Researcher: The target is a putative pre-16S rRNA nuclease from a Phycisphaerae bacterium.

Target sequence: MLILAIDLGDKRTGLAVGDSTTGTVMPVEVLEVPRGPALLESLQNAVRDHGPERLVIGLPLNMDGSEGERAGICRAFGEALGSLVELPVCFQDERLSSEEANRRMARSGRTHGAKKKLRDALAACVVLEDYLRG

Starting binder sequence: NVSEATKAEYLVIAGFPLDFYKKQVLNGKSAEAIERAIYRSARNLVDDPEERRWLISYLSKNFKEFREELAAQ

Predicted starting complex, target first:
């Protein structure tokens, strides 16, 4: 099953794709579009181009596991997107995904502007990897 | 010149694995559409021109070899 993972941010949204049969996950895009109708349109285009069968959306839970305002925004946006593209949507706890993405970037030896986009897409990879793990 | 550490980052950690693209072709996606997806992703994610050229060249070469092997079946 091909899955598109989405890590929603305020200004940048990271995208990763994966195959549940092999467990392979890869970063594919970073959309530099604020949340709103333009982001929905950009995501609709990304769904069309990557051809996933399911959406996985990172859910920014509070560290105690409860849902705050950001989690509610992500749920509402994810449900709107799923309805727009007619695909199932799953939500995945993303509490530690940014730390793991940072660890992966640190191995490159340097942090610079050219690698900031990759970090955002790697965060989406971590979300998808966690989803596939169970 | 692209360092070996940077190459490893893109191929292992950054998730530009050829197996994913090869599976898309086996699932019926056109080879041309996959090549465009490779180029689009590399241009979007890799800002450094030398790193981008290397990544695109590596993925395109290996994907071309896959298509030639598939056509021989």
């Amino acid at each position: 099953m091909l899955i598109l993972a989405i890590d929603l941010g305020d200004k940048r949204t990271g995208l990763a794709v994966g195959d549940s049969t092999t467990g392979t996950v890869m970063p594919v895009e970073v959309l530099e579009v604020p949340r709103g109708p333009a982001l929905l349109e950009s995501l609709q285009n990304a769904v069309r181009d990557h051809g996933p069968e399911r959406l996985v959306i990172g859910l920014p839970l509070n560290m105690d596991g409860s849902e705050g305002e950001r989690a509610g925004i992500c749920r509402a946006f994810g449900e709107a997107l799923g309805s727009l593209v007619e695909l199932p949507v799953c939500f995945q706890d993303e509490r530690l995904s940014s730390e793991e993405a940072n660890r992966r970037m640190a191995r490159s030896g340097r942090t610079h502007g050219a690698k900031k986009k990759l970090r955002d897409a790697l965060a989406a990879c971590v979300v998808l990897e966690d989803y596939l793990r169970g | 010149n692209v360092s070996e550490a940077t190459k490893a980052e893109y191929l292992v950690i950054a998730g530009f694995p050829l197996d994913f693209y090869k599976k898309q072709v086996l699932n019926g996606k056109s080879a041309e559409a996959i090549e465009r997806a490779i180029y689009r992703s590399a241009r979007n994610l890799v800002d450094d021109p030398e790193e981008r050229r290397w990544l695109i060249s590596y993925l395109s070469k290996n994907f071309k070899e896959f298509r030639e092997e598939l056509a021989a079946q």

All structures and binding changes here are computed predictions, with no measurement to confirm them.

The first trial changes phenylalanine 16 to aspartate and serine 41 to alanine. In the binder's first helix, Phe16 grazes target Pro27; in its second, Ser41 rests against target Val28 and hydrogen-bonds to its backbone. Would you expect this pair to help engagement?

Modeller: Yes, it is predicted to help greatly, and this becomes the baseline. The binder shifts: Ala41 still touches target Val28, binder Gln24 gains a hydrogen bond to target Asp19, and binder Phe20 trades target Val17 for Val25. Asp16 lands near the like-charged target Glu129, so the benefit may come from the new seating. Neither change can be credited alone.

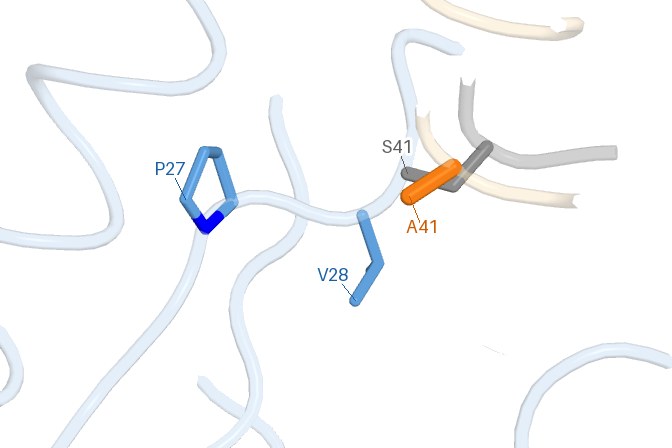
Serine 41 to alanine by target Pro27 and Val28, with the old side chain gray, the new one orange and target residues blue. In every panel, a dashed line is a polar contact in that particular model; the text goes by what most predictions agree on, which may be fewer bonds.

Researcher: Next come leucine 45 to isoleucine and glutamate 51 to phenylalanine. Leu45, in the second helix, contacts target Pro27, Val28, Glu29, Leu118 and Ala121. Glu51, in the third, forms a salt bridge with target Lys115. How would you classify this variant?

Modeller: Strongly affinity-reducing in the prediction, so the baseline stays. Ile45 loses target Ala121, and Phe51 finds no lasting partner. A poorer fit, the lost salt bridge or both could be responsible.

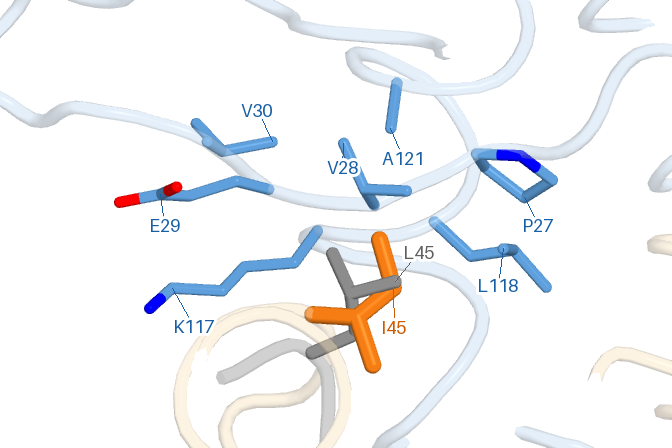
Leucine 45 to isoleucine among target Pro27, Val28, Glu29, Leu118 and Ala121.

Researcher: Imagine the baseline with only lysine 23 to alanine. Lys23, in the first helix, lies against target Thr22 and Thr24. How would affinity compare?

Modeller: Predicted affinity is much lower, and the change is dropped. Ala23 reaches only target Thr22, and binder Gln24 loses its hydrogen bond to target Asp19. Lysine's long side chain probably helps seat this stretch of helix.

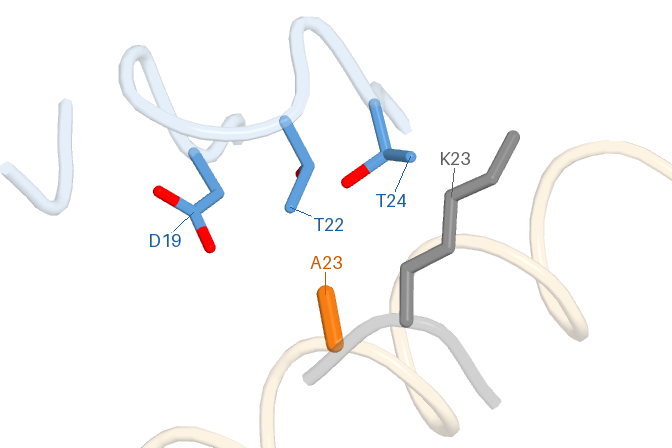
Lysine 23 to alanine near target Asp19, Thr22 and Thr24.

Researcher: Take glutamate 9 to asparagine with asparagine 27 to arginine, both in the first helix. Glu9 touches target Ser108 and Arg110 and pairs with Lys115; Asn27 touches target Thr22. What does this do to binding?

Modeller: Predicted binding holds steady, so the baseline stays. Asn9 hydrogen-bonds to target Ser108, while Arg27 touches target Thr21 and forms a salt bridge with Asp19. The new polar contacts may simply offset those lost.

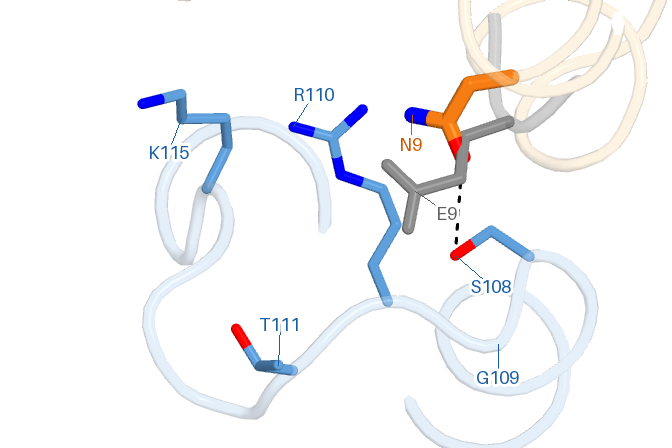
Glutamate 9 to asparagine near target Ser108, Arg110 and Lys115.

Researcher: Now aspartate 16 to serine and lysine 23 to methionine. Asp16 sits near target Glu129, and Lys23 against target Thr22 and Thr24. Should this count as a gain of binding?

Modeller: No, a large loss is predicted, and the pair is discarded. The binder cannot be placed reliably, so there are no new contacts to read. Given the alanine result, position 23 may need lysine's charge as well as its length, though Ser16 could also be responsible.

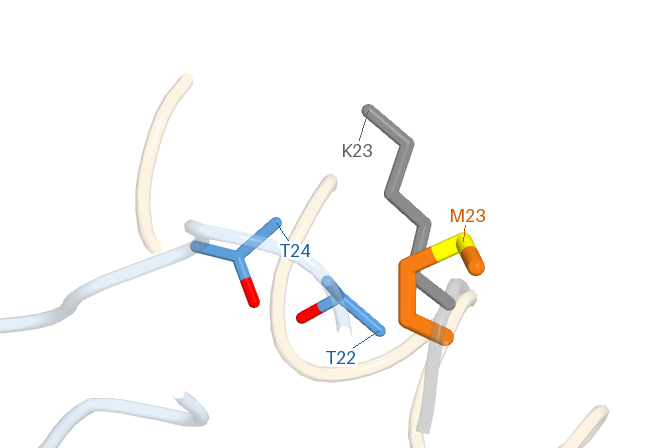
Lysine 23 to methionine beside target Thr22 and Thr24.

Researcher: What do glutamate 9 to aspartate and isoleucine 13 to tryptophan do to affinity? Glu9 meets target Ser108, Arg110 and Lys115, and Ile13, a helical turn along, touches target Leu118.

Modeller: Nothing meaningful in the prediction, and the baseline stands. Asp9 gives up the salt bridge and touches target Met105. Trp13 spreads across target Pro27, Leu118 and Leu122. This hydrophobic patch seems to have room for a large ring, although a gain there could be masking a loss at position 9.

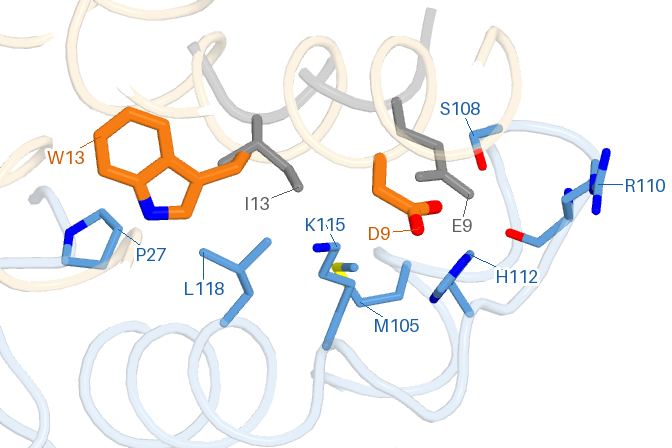
Glutamate 9 to aspartate and isoleucine 13 to tryptophan near target Pro27, Met105, Lys115 and Leu118.

Researcher: The next trial has arginine 40 to glutamate and leucine 45 to lysine. Arg40, in the second helix, brushes target Asp49 and His50. Leu45 nestles between the target's Pro27 to Glu29 strand and its Leu118 and Ala121. Would you expect better engagement?

Modeller: No, modelled engagement is far poorer, and neither change is kept. No dependable arrangement of the complex emerges. Lysine would put a charge in a largely hydrophobic site, and glutamate would approach the acidic target Asp49; either could be costly.

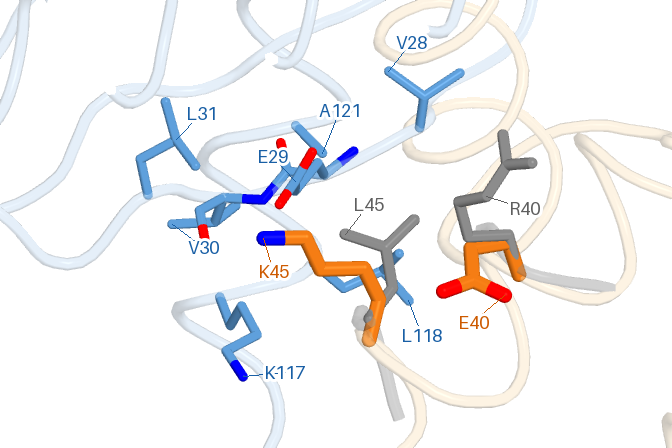
Leucine 45 to lysine and arginine 40 to glutamate, overlaid on the earlier design's pose, with target Val28, Glu29, Leu118 and Ala121.

Researcher: How would you classify isoleucine 13 to alanine with leucine 45 to isoleucine? Both existing residues touch target Leu118, and Leu45 also meets target Ala121 and Pro27 to Glu29.

Modeller: As sharply affinity-reducing by prediction, so the baseline stays. The binder's position is too uncertain to assign contacts. Shrinking one side chain and reshaping the other plausibly undermines the packing around target Leu118, but their effects cannot be separated.

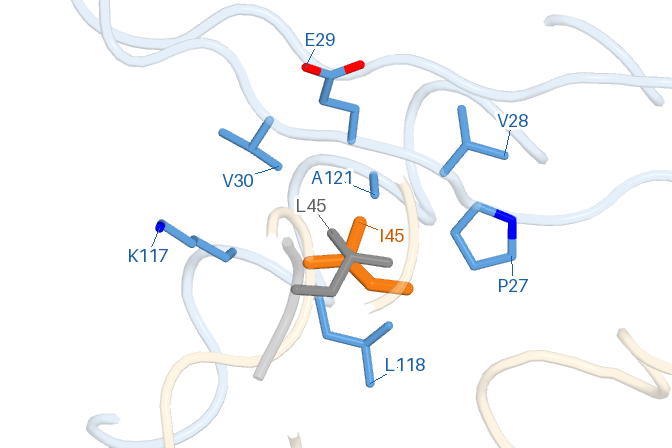
Leucine 45 to isoleucine with target Pro27, Val28, Lys117, Leu118 and Ala121.

Researcher: Imagine phenylalanine 20 to asparagine plus isoleucine 38 to valine. Phe20, in the first helix, covers target Gly18, Thr24, Val25 and Met26. Ile38, in the second, also touches target Met26. How would affinity compare?

Modeller: It is expected to be far lower, and the pair is set aside. The prediction settles on no trustworthy binding position. I suspect the loss of the broad aromatic ring, which a small polar amide can hardly replace, but this trial doesn't isolate it.

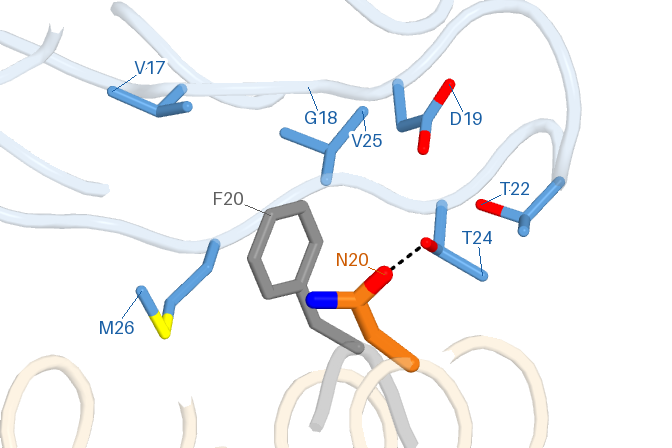
Phenylalanine 20 to asparagine by target Gly18, Thr24, Val25 and Met26.

Researcher: What does alanine 5 to serine with isoleucine 38 to valine do to binding? Ala5, early in the first helix, has no regular target contact, while Ile38 touches target Met26.

Modeller: It strengthens predicted binding, giving a new baseline. Ser5 has no steady partner either, and Val38 keeps target Met26. Binder Tyr10 gains target Leu118, and binder Asp16 no longer sits close to target Glu129. A small repositioning may explain the gain, though neither change is isolated. Valine's acceptance here points to Asn20 as the previous trial's problem.

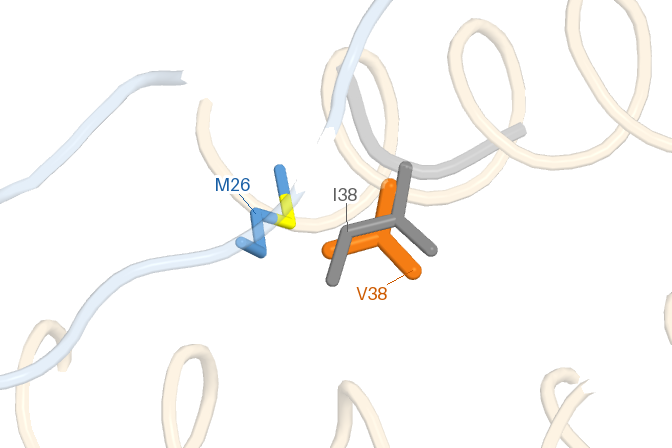
Isoleucine 38 to valine beside target Met26.

Researcher: Consider leucine 45 to methionine alone. Leu45 still meets target Pro27, Val28, Glu29, Leu118 and Ala121. Is this a gain-of-binding variant?

Modeller: No, it loses binding in the prediction, so leucine stays. Met45 keeps those neighbours and adds target Lys117, so the contacts don't explain the loss. Since the isoleucine and lysine variants also fared badly, the site may prefer leucine's particular shape.

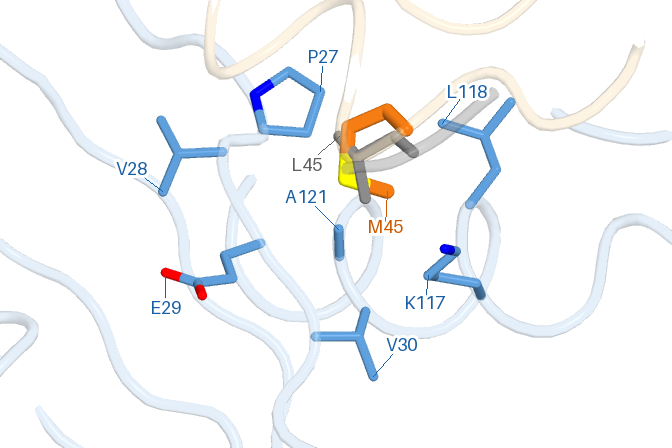
Leucine 45 to methionine among target Pro27, Val28, Glu29, Lys117, Leu118 and Ala121.

Researcher: What does proline 17 to methionine do to affinity? Pro17 sits within the first helix and only skims target Met26.

Modeller: It raises predicted affinity, and this becomes the baseline. Met17 settles against target Met26, binder Ile13 gains target Pro27 and Leu122, and binder Tyr10 reaches target Lys115. Methionine probably offers better hydrophobic contact, and it can donate the helical backbone hydrogen bond that proline cannot.

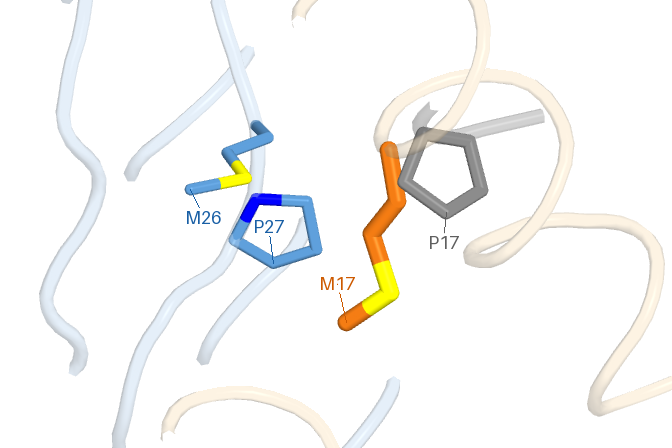
Proline 17 to methionine near target Met26 and Pro27.

Researcher: Next are tyrosine 10 to arginine and asparagine 27 to glutamine. Tyr10 lies against target Lys115 and Leu118, and Asn27 against target Thr22. Would you expect these to help engagement?

Modeller: No, they are predicted to hinder it, and neither is kept. Gln27 still touches target Thr22, but Arg10 makes no lasting contact, and binder Ile13 loses target Leu122. Arginine is the likelier cause, since it replaces a ring with a positive charge near a target lysine.

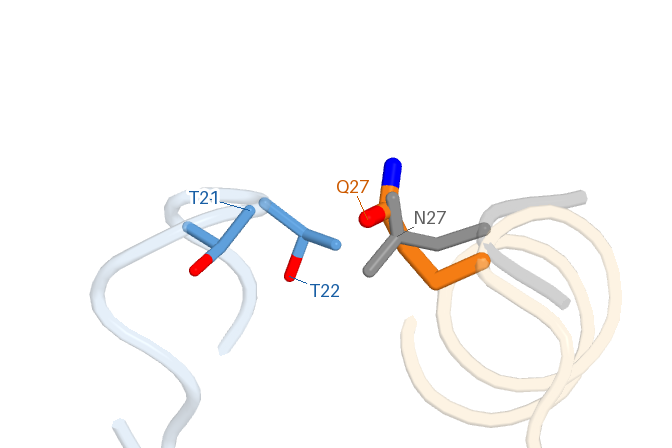
Asparagine 27 to glutamine by target Thr21 and Thr22.

Researcher: How would you classify aspartate 19 to tyrosine? The binder's Asp19, in the first helix, makes only glancing contact with target Thr24.

Modeller: Neutral in the prediction, so the baseline stands. Tyr19 rests on target Thr24, and binder Val12 gains target Arg104. Position 19 probably lies at the rim, where extra contact adds little.

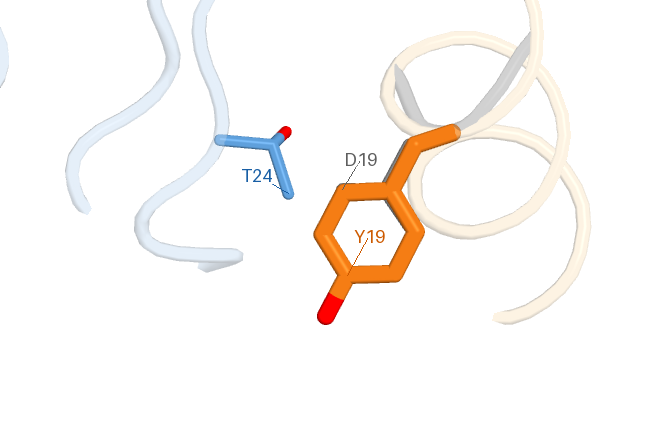
Aspartate 19 to tyrosine beside target Thr24.

Researcher: Imagine glutamate 9 to glutamine with aspartate 19 to arginine. Glu9 now touches target Met105 and forms a salt bridge with Lys115, while binder Asp19 grazes target Thr24. How would affinity compare?

Modeller: Computed affinity is roughly unchanged, and so is the choice of baseline. Gln9 keeps target Met105 and hydrogen-bonds to the backbone of Lys115. Arg19 only brushes target Thr24, and binder Lys29 loses its salt bridge with target Asp19. Together with the earlier variants, this suggests that neither position depends on a negative charge.

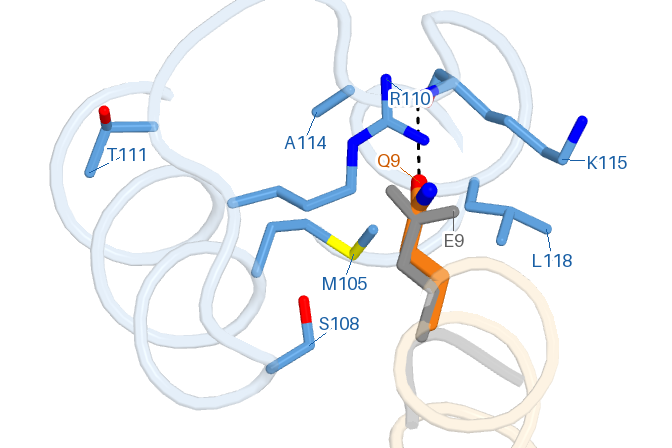
Glutamate 9 to glutamine near target Met105, Ser108 and Lys115.

Researcher: What do arginine 40 to asparagine and alanine 41 to aspartate do to binding? Arg40 lightly touches target Asp49, and Ala41 sits against target Val28.

Modeller: They weaken predicted binding and are not kept. Asn40 has no steady contact, Asp41 only skims target Met26, Val28 and His50, and binder Ile13 loses target Leu118. A carboxylate probably suits this hydrophobic spot poorly, though losing the arginine may contribute.

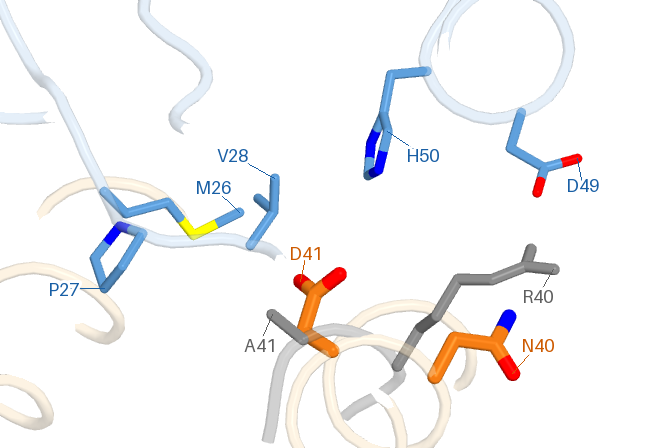
Arginine 40 to asparagine and alanine 41 to aspartate near target Met26, Val28, Asp49 and His50.

Researcher: Which design comes out best overall?

Modeller: The one combining alanine 5 to serine, phenylalanine 16 to aspartate, proline 17 to methionine, isoleucine 38 to valine and serine 41 to alanine. It is predicted to bind far better than the start, with a confidently modelled interface.

Final binder sequence: NVSESTKAEYLVIAGDMLDFYKKQVLNGKSAEAIERAVYRAARNLVDDPEERRWLISYLSKNFKEFREELAAQ

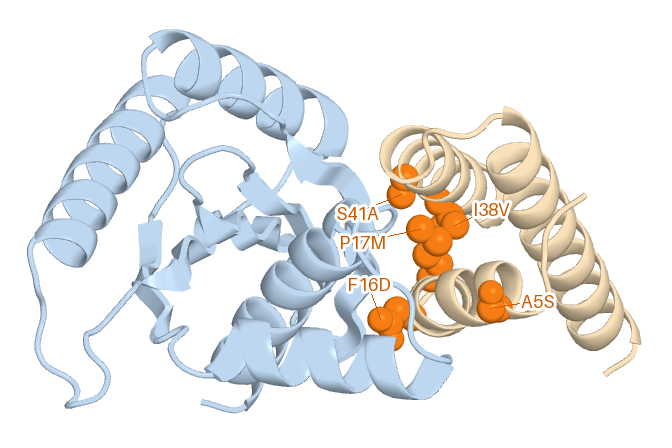
The whole final complex, with the target pale blue, the binder pale orange and side chains that differ from the start shown as orange spheres.

Researcher: What does this target want from a binder?

Modeller: The predictions favor hydrophobic coverage of the target's Thr24 to Glu29 strand and the nearby helix bearing Leu118. On the binder, that means aromatic Phe20, Met17 and Val38 around target Met26, small Ala41 against target Val28, and leucine at 45. Tyr10 and a sizeable hydrophobic residue at 13 cover target Leu118.

Around that core, they favor binder Lys23 against target Thr22 and Thr24, with Gln24 hydrogen-bonded to target Asp19. Binder Glu51 and Asp47 pair with target Lys115 and Lys117, though neither is tested alone. Binder positions 9 and 19 appear tolerant, as 27 may be.

The clearest things to avoid, because single changes isolate them, are alanine at 23, methionine at 45 and proline at 17. Paired changes also argue, less firmly, against charges at 10, 41 or 45, isoleucine at 45, shrinking 13 or 20, and removing Arg40.